The target is cytidine deaminase from Gammaproteobacteria.

Target sequence: MTVEEQQLIDAAKNVRHNAHAPYSGYTVGAALIDHTGTLHTGCNVENAAFPEGTCAEANAIGSMVAAGGKRIVAIAAVGGTDDIEACTPCGGCRQSILEFADDDTRIILIGEGNQIDSYSIDELLPAAFRLK

Starting antibody Fv, numbered sequentially along each chain: VH: QVQLVQSGAEVKKPGSSVKVSCKASGWTINLLSMHWVRQAPGQGLEWMGIIFFVTGKAYYNQRFKGRVTITADESTSTAYMELSSLRSEDTAVYYCARTRLLNRGLAYWGQGTLVTVSS VL: DIVMTQTPLSLSVTPGQPASISCRSSQSLQYTKGNSLLHWYLQKPGQSPQLLIYKGSKRASGVPDRFSGSGSGTDFTLKISRVEAEDVGVYYCMQTTDSTITFGQGTKLEIK

Predicted complex (target, then binder):
Amino acid sequence: MTVEEQQLIDAAKNVRHNAHAPYSGYTVGAALIDHTGTLHTGCNVENAAFPEGTCAEANAIGSMVAAGGKRIVAIAAVGGTDDIEACTPCGGCRQSILEFADDDTRIILIGEGNQIDSYSIDELLPAAFRLK
Amino acid sequence: QVQLVQSGAEVKKPGSSVKVSCKASGWTINLLSMHWVRQAPGQGLEWMGIIFFVTGKAYYNQRFKGRVTITADESTSTAYMELSSLRSEDTAVYYCARTRLLNRGLAYWGQGTLVTVSS
Amino acid sequence: DIVMTQTPLSLSVTPGQPASISCRSSQSLQYTKGNSLLHWYLQKPGQSPQLLIYKGSKRASGVPDRFSGSGSGTDFTLKISRVEAEDVGVYYCMQTTDSTITFGQGTKLEIK
């Protein structure tokens, strides 16, 4: 775990506190660095019409695109209820990351035992299959 | 055009504190982080810590635990390193440095600040 | 902490001849396939360090192609194909795979 990975996790933790999750209580924060070195953040926004909810990763990517960012260098996501829990992006969020990722893009997550782990987008697809 | 400019050399007595500044200029994007590295006379490089500007959170080499404080002022693009309870062994050149992008090493270095600790 | 061990600690080279510096880590520095978080610096006399090589083998901007980096896992090498007078100084390896960043002890390169 690099110091830069830890910094991204901390940014994701900070923005998680702003999440709107009244229905599930499950809050997620995301922080990413784009190809210019600019930081973008997002958090999940639930909706009473559940399909209209948006995930933290997509919202961070939306902020990147709105600011002119083209590629994700690294993205971190942190989720949980009262405590931070092991968390992986859902299939929709993985697809959103893939759209702006390359082979070198890192996805940084908190796994079992609060261990910080780093993945490629391709590694995350097999990891998600195993987590089922 | 882009540069890191540090405060000037200092002479300090044992037991006192020193605070070194590092101002970043010429950058068109927000600074992400700043590292601090020191070098005692005739010795190698020693990493002291890093600060992330957006969160204000710093991470330290445990060797300096309790004696080093790294802070940042995002509005002035300036980072600070404060070392307390100075000893003669703390005589060194102190550098600020930053990476160009994640995982690419420290591409930009300040000019260094000599701190001399003597009675 | 990851211990970084450089060999040799001092090197004297005739101009135009090759030079090779080794860096060994106490743990693997592999980050991704083909990328290790191992970086090389040159500190010329009286100057700040300058980045030469990042991620084990990639040259930083403006670095001449006579400098090359290789290796993986725990064993890394910096090579200078033809040493020039301006290459004098101390070379450091550095790892960024851990939460505590560490440097090798340095290799002083001199011209015979």
């Amino acid at each position: 775990m690099t110091v830069e990975e830890q910094q991204l996790i901390d940014a994701a933790k900070n923005v998680r506190h702003n999440a709107h999750a009244p229905y599930s209580g499950y809050t997620v924060g995301a922080a990413l660095i784009d190809h210019t070195g600019t930081l973008h953040t997002g958090c999940n926004v639930e909706n009473a019409a559940f399909p209209e909810g948006t995930c933290a990763e997509a919202n961070a990517i939306g902020s990147m695109v709105a600011a002119g960012g083209k590629r994700i260098v690294a993205i971190a996501a942190v989720g949980g209820t009262d405590d931070i829990e092991a968390c992986t992006p859902c299939g929709g969020c993985r697809q959103s990351i893939l759209e702006f990722a390359d082979d070198d893009t890192r996805i940084i997550l908190i796994g079992e035992g609060n261990q910080i782990d780093s993945y490629s987008i391709d590694e995350l697809l097999p990891a998600a299959f195993r987590l089922k | 055009q882009v540069q890191l400019v540090q405060s000037g050399a200092e002479v300090k007595k044992p037991g006192s504190s020193v605070k070194v500044s590092c101002k970043a200029s010429g950058w068109t994007i927000n600074l992400l982080s700043m590292h601090w590295v020191r070098q005692a006379p005739g010795q190698g490089l020693e990493w002291m810590g890093i600060i992330f500007f957006v969160t204000g959170k710093a991470y330290y080499n445990q060797r300096f635990k309790g004696r080093v404080t790294i802070t940042a002022d995002e509005s002035t693009s300036t980072a600070y390193m404060e070392l307390s309870s100075l000893r003669s062994e703390d005589t060194a050149v102190y550098y600020c440095a930053r990476t160009r992008l994640l995982n690419r090493g420290l591409a930009y270095w300040g000019q260094g600040t000599l701190v001399t600790v003597s009675s | 902490d990851i211990v970084m061990t450089q060999t040799p600690l001092s090197l004297s080279v005739t101009p135009g001849q090759p030079a090779s510096i080794s860096c060994r880590s106490s743990q693997s520095l592999q980050y991704t396939k083909g990328n290790s978080l191992l970086h090389w610096y040159l500190q010329k006399p009286g100057q700040s360090p300058q980045l030469l090589i990042y991620k084990g083998s990639k040259r930083a901007s403006g670095v001449p192609d006579r400098f090359s980096g290789s290796g993986s896992g725990t064993d890394f090498t910096l090579k200078i194909s033809r040493v020039e007078a301006e290459d004098v100084g101390v070379y450091y390896c550095m790892q960024t795979t851990d939460s505590t960043i560490t440097f090798g002890q340095g290799t002083k390169l001199e011209i015979k």

All structures and binding changes described here are computational predictions, not experimental observations.

The first mutant, VH Phe52Tyr, alters a CDR-H2 ring that rests against target Gln7. It is predicted to bind much more weakly than the starting design, which remains the reference. No reliable binding geometry emerges, so poor accommodation of the added hydroxyl is only a possible explanation.

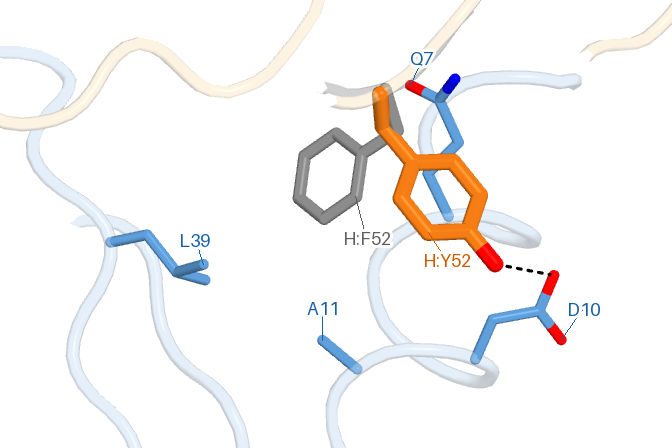
VH Phe52Tyr near target Gln7, Asp10, Ala11 and Leu39, with the old side chain gray, the new one orange and target residues blue. Here and below, any dashes link polar atoms that lie close in one sampled model; some don't hold up in repeat predictions, and the text doesn't count them.

VH Leu32Trp/VL Thr96Leu changes a CDR-H1 leucine lying against target Ile33 and a CDR-L3 threonine that grazes target Thr2. The calculation strongly disfavors the pair. The Fv cannot be placed with confidence; the bulky indole may crowd the interface, but either substitution could be responsible.

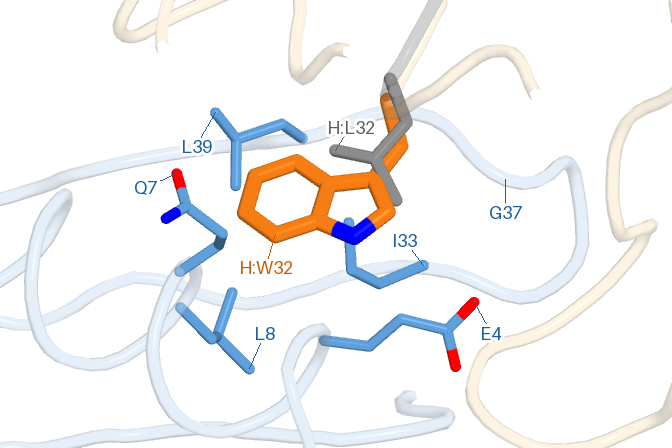
VH Leu32Trp among target Glu4, Gln7, Leu8, Ile33 and Leu39.

VH Leu31Gln replaces a CDR-H1 residue with no persistent target contact. The modelled interface improves, and this mutant becomes the reference. The glutamine lightly touches target Thr36, Gly37 and Thr38, a polar patch that plausibly suits an amide better than a hydrocarbon. The Fv shifts, bringing VH Phe52 against target Glu4. It also gives up the packing of VH Leu32 on target Ile33 and VH Val54 on target Leu39, along with a backbone hydrogen bond between VH Asn103 and target Glu4, so the contacts explain the gain only partly.

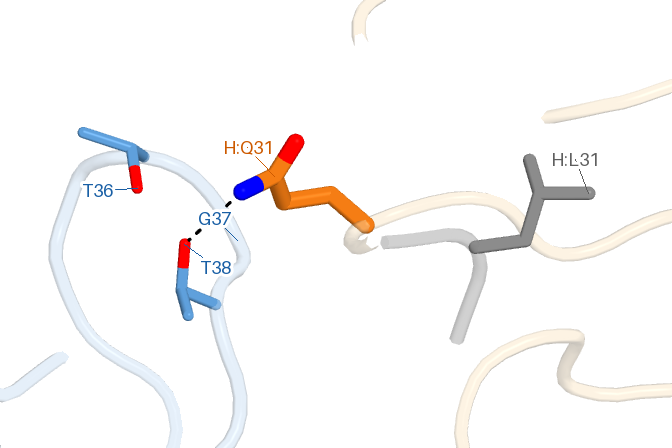
VH Leu31Gln beside target Thr36, Gly37 and Thr38.

In VL Thr32Glu/Thr96Val, the original CDR-L1 threonine lies against target Arg106 and the CDR-L3 threonine brushes target Thr2. The combination is expected to reduce affinity sharply, even though the glutamate forms a salt bridge with that arginine and the valine packs against target Thr2. An accompanying shift may outweigh these gains: VH Trp47 leaves target Val3, and VH Leu102 leaves target Ile33 and Val73.

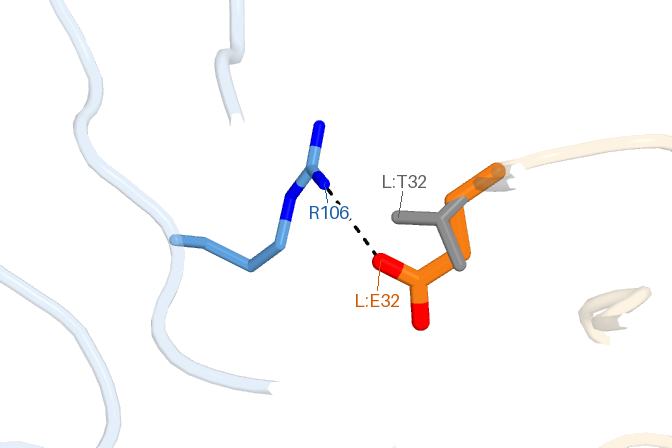
VL Thr32Glu with target Arg106.

VH Phe52Tyr is next made in the reference carrying VH Gln31, where the phenylalanine contacts target Glu4 and Gln7. It is again predicted to weaken binding greatly. The complex is poorly defined, suggesting that a ring lengthened by a hydroxyl fits neither background.

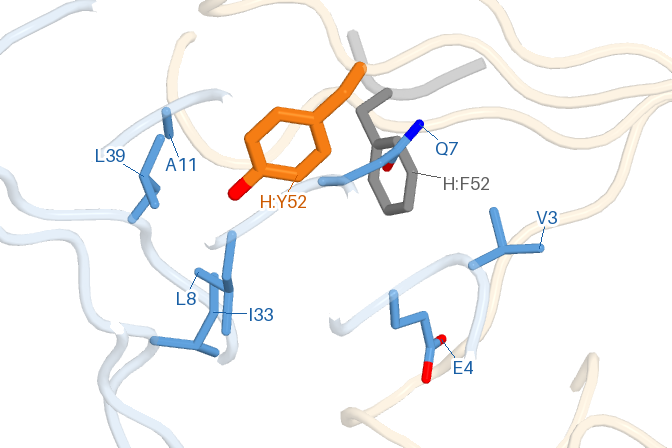
VH Phe52Tyr amid target Val3, Glu4, Gln7, Leu8 and Ala11.

VL Ser99Gly removes the side chain of a CDR-L3 residue whose backbone hydrogen-bonds to that of target Met1. The modelled interface deteriorates markedly. The bond persists and VH Lys57 gains packing against target Asp10, so the contacts do not explain the result. Glycine may make the loop too flexible.

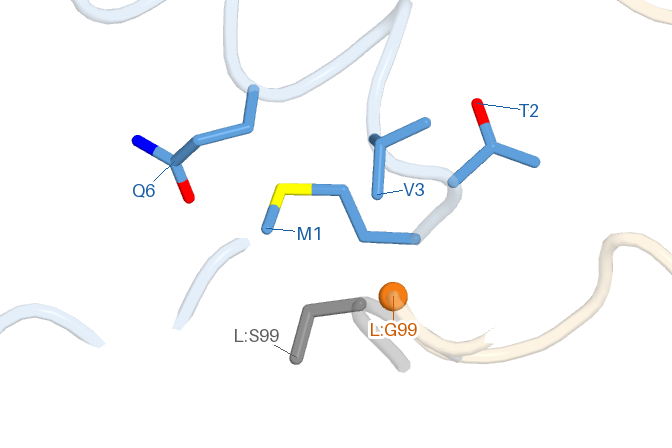
VL Ser99Gly near target Met1, Thr2, Val3 and Gln6.

VH Tyr59Phe modifies a CDR-H2 tyrosine that leans on target Gln6 and hydrogen-bonds to target Asp10. This mutant is predicted to bind far more weakly, and it has no dependable bound arrangement. Because only the hydroxyl is removed, its bond to the carboxylate is probably an important anchor.

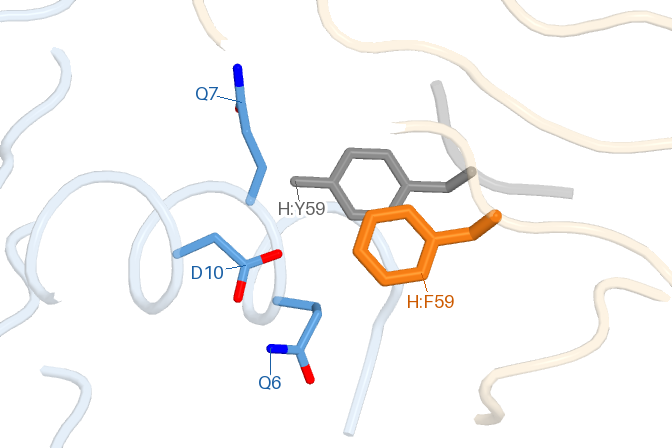
VH Tyr59Phe with target Gln6, Gln7 and Asp10.

VL Tyr31Asn exchanges a CDR-L1 tyrosine that packs against target Thr2, Glu5 and Arg106 and hydrogen-bonds to the glutamate. A large reduction in affinity is expected. The placement of the Fv becomes uncertain, perhaps because asparagine, although polar, lacks the reach and broad surface of the ring.

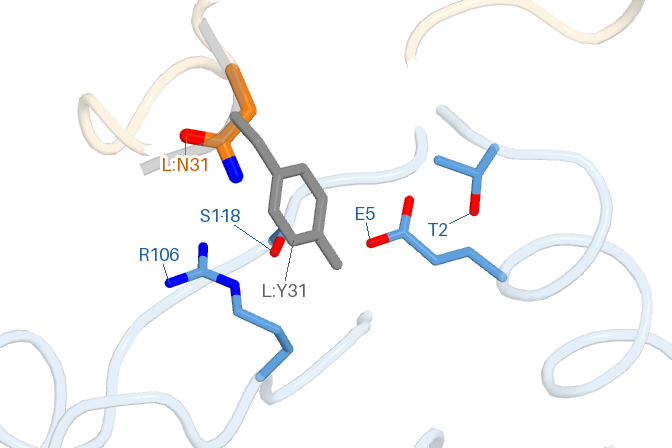
VL Tyr31Asn facing target Thr2, Glu5, Arg106 and Ser118.

VH Leu102Glu/Asn103Leu alters CDR-H3, where the native leucine sits against target Glu4, Ile33 and Val73 and the asparagine just reaches target Glu4. The pair is disfavored by the calculation. The glutamate only skims target Gly37, the new leucine makes marginal contact with target Thr2 and Glu4, and VH Tyr59 replaces VH Trp47 against target Val3. A carboxylate probably suits this hydrophobic and acidic patch poorly, though its effect is not isolated.

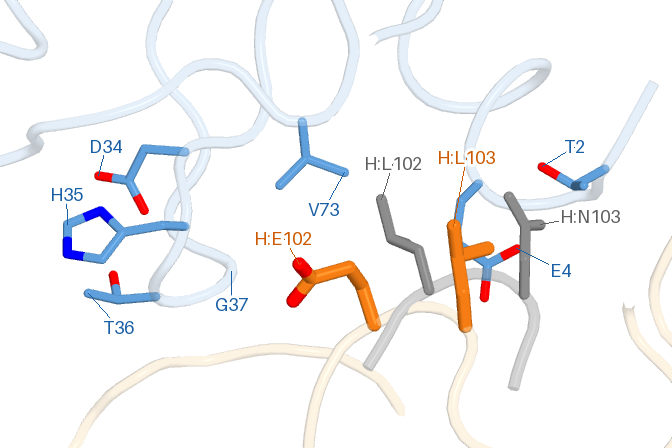
VH Leu102Glu/Asn103Leu near target Thr2, Glu4, Gly37 and Val73.

VL Tyr31Gly removes the side chain that spans target Thr2, Glu5 and Arg106. The substitution is predicted to weaken binding severely and yields no well-defined complex. Together with the asparagine mutant, it suggests that the tyrosine's packing and hydrogen bond help hold VL on the target.

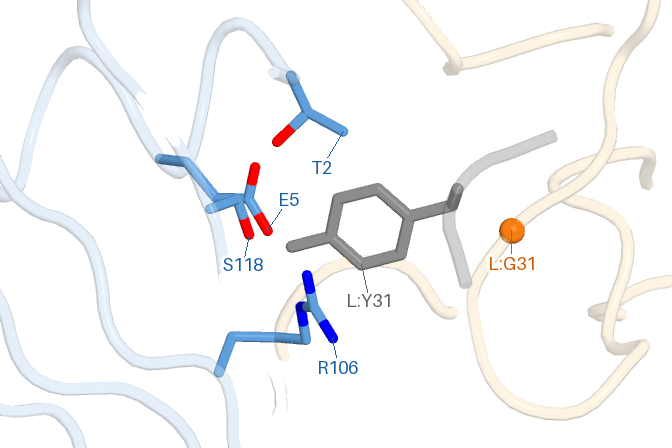
VL Tyr31Gly with target Thr2, Glu5, Arg106 and Ser118.

VH Phe52Val puts a small branched side chain in place of the ring touching target Glu4 and Gln7. The modelled interface deteriorates. Valine retains only the glutamine contact, and the Fv moves. VH Leu32 and Val54 gain packing around target Leu39, while VH Ile50 loses target Val3 and VH Leu102 loses target Ile33 and Val73. Valine may sacrifice contact area without offering a polar interaction in return.

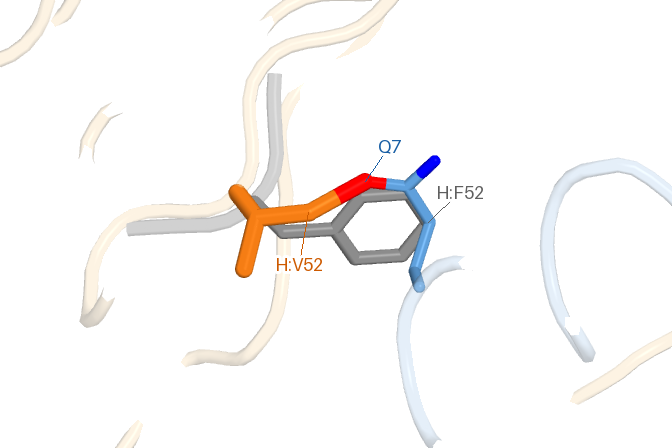
VH Phe52Val at target Gln7, with the previous binder superimposed on the new pose.

VH Phe52Asn/VL Gly34Arg replaces the same ring over target Glu4 and Gln7, plus a CDR-L1 glycine lacking stable target contact. This mutant is predicted to bind more tightly and becomes the reference. The asparagine hydrogen-bonds to both the backbone and side chain of target Gln7, whereas the arginine finds no lasting partner on the target. In the shifted complex, VH Asn30 forms a backbone-to-backbone hydrogen bond with target Leu39, and VH Leu32 meets target Gln7 and Leu8. The salt bridge from VH Lys57 to target Asp10 is lost, as is VH Leu102 packing on target Ile33 and Val73. Amide pairing is a plausible source of the gain, but neither substitution is tested alone.

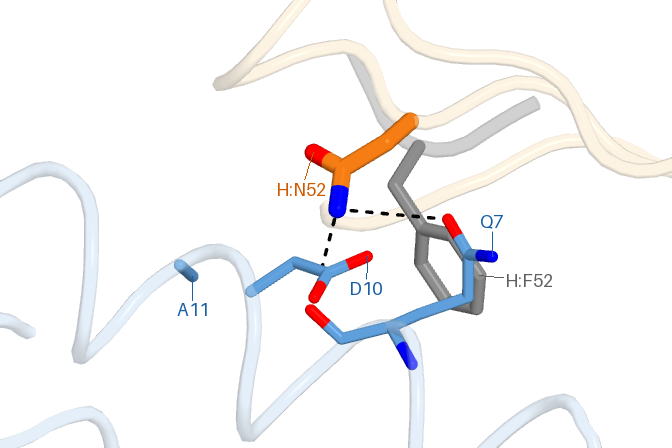
VH Phe52Asn near target Gln7, Asp10 and Ala11, with the previous binder superimposed on the new pose.

VH Ile29Ser changes a CDR-H1 residue in glancing contact with target Thr38. It is expected to enhance affinity and is carried into the reference. Serine both packs against the threonine and hydrogen-bonds to it, suggesting that a small hydroxyl side chain matches this polar strand residue better than isoleucine does.

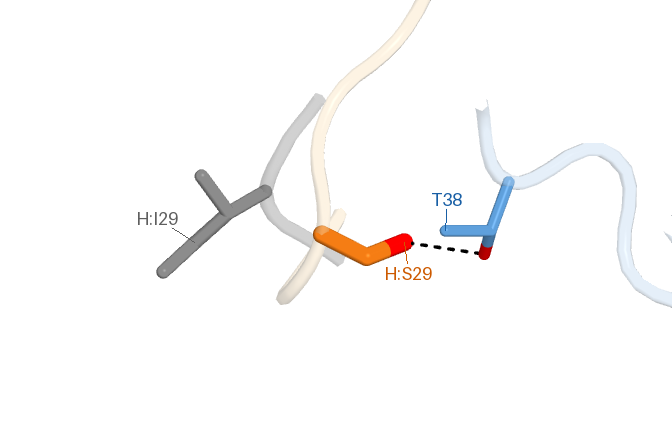
VH Ile29Ser beside target Thr38.

VH Leu102Ser/VL Thr96Trp replaces a leucine now resting on target Glu4 and Ala74 and a threonine at the fringe of target Thr2. The calculation heavily disfavors this mutant. The Fv binds differently in the model: the serine grazes target Ser24, while the tryptophan packs against target Tyr23 and hydrogen-bonds to the backbone of target Ala48. Lost CDR-H3 packing, added CDR-L3 bulk or both may destabilize the earlier arrangement.

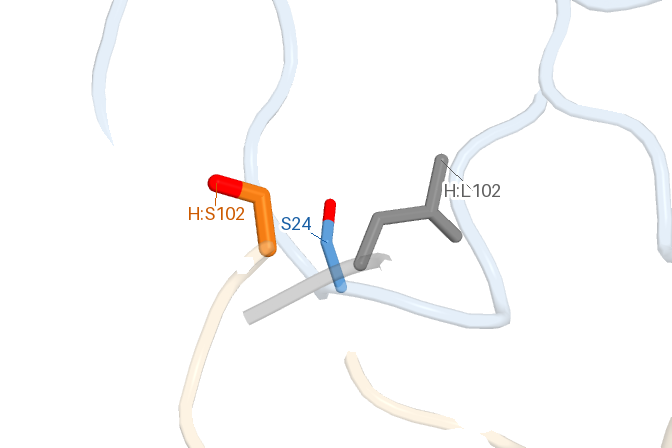
VH Leu102Ser near target Ser24, with the previous binder superimposed on the new pose.

VL Asp98Val alters a CDR-L3 residue joined to target Val3 by a hydrogen bond between backbones. Predicted binding is essentially unchanged, and the reference is retained. Valine makes only light contact with target Met1, Thr2 and Val3. The aspartate side chain appears dispensable, although the contacts do not show why losing the bond costs so little.

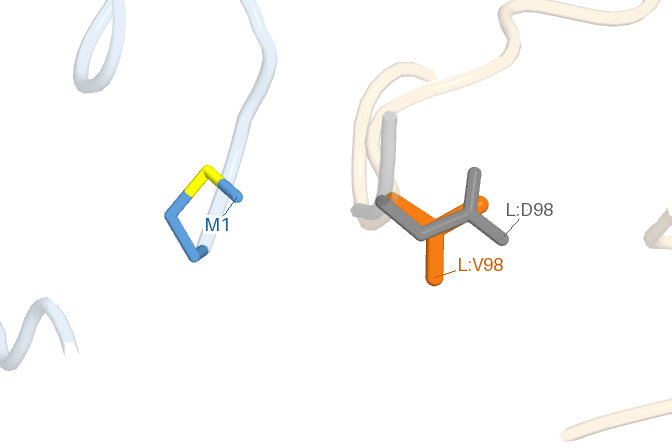
VL Asp98Val beside target Met1.

VH Ile50His replaces a CDR-H2 residue packed against target Gln7. The modelled interface deteriorates greatly, leaving no trustworthy bound geometry. A flat, polar imidazole may fit poorly in the space occupied by the aliphatic side chain.

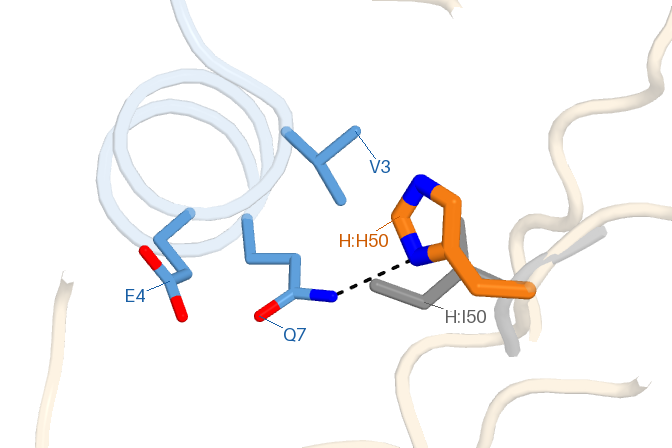
VH Ile50His near target Val3, Glu4 and Gln7.

The best design in the series carries VH Ile29Ser/Leu31Gln/Phe52Asn and VL Gly34Arg. It is predicted to bind much more tightly than the starting Fv, with a confidently modelled interface.

Final sequence: VH: QVQLVQSGAEVKKPGSSVKVSCKASGWTSNQLSMHWVRQAPGQGLEWMGIINFVTGKAYYNQRFKGRVTITADESTSTAYMELSSLRSEDTAVYYCARTRLLNRGLAYWGQGTLVTVSS VL: DIVMTQTPLSLSVTPGQPASISCRSSQSLQYTKRNSLLHWYLQKPGQSPQLLIYKGSKRASGVPDRFSGSGSGTDFTLKISRVEAEDVGVYYCMQTTDSTITFGQGTKLEIK

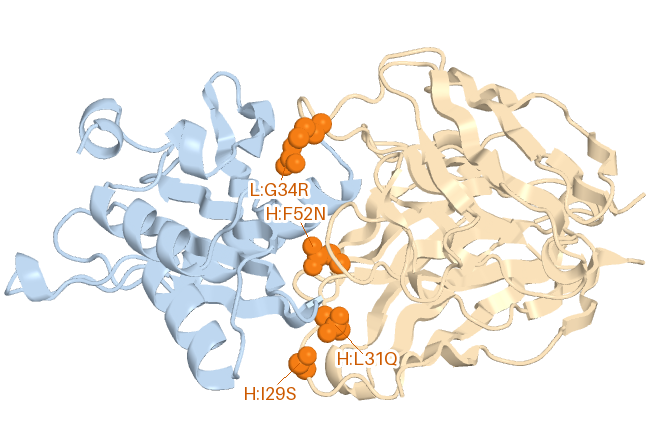
The whole final complex, with the target pale blue, the binder pale orange and side chains that differ from the start as orange spheres.

The predictions favor a binder that grips the target's N-terminal helix and neighboring strands through well-placed hydrogen bonds supported by hydrophobic packing. The clearest preferences are tyrosine at VH 59, bonding to target Asp10, and tyrosine at VL 31, engaging target Glu5, Arg106 and Ser118. Polar residues suit the edge around target Thr38, with serine at VH 29 and glutamine at VH 31. Asparagine at VH 52 complements target Gln7, although it is assessed only alongside VL Arg34.

Aliphatic packing comes from VH Leu32, Ile50 and Leu102, of which only Ile50 is varied on its own. In the final model, VH Trp47 and VL Ile101 also cover target Val3, and VH His35 and Asn103 hydrogen-bond to target Glu4.

The calculations argue against tyrosine or valine at VH 52, histidine at VH 50, glycine at VL 99, and trimming either anchoring tyrosine. Paired substitutions that enlarge VH 32 or VL 96, or make VH 102 polar, are also disfavored. Even a new salt bridge need not improve predicted binding when packing elsewhere is lost.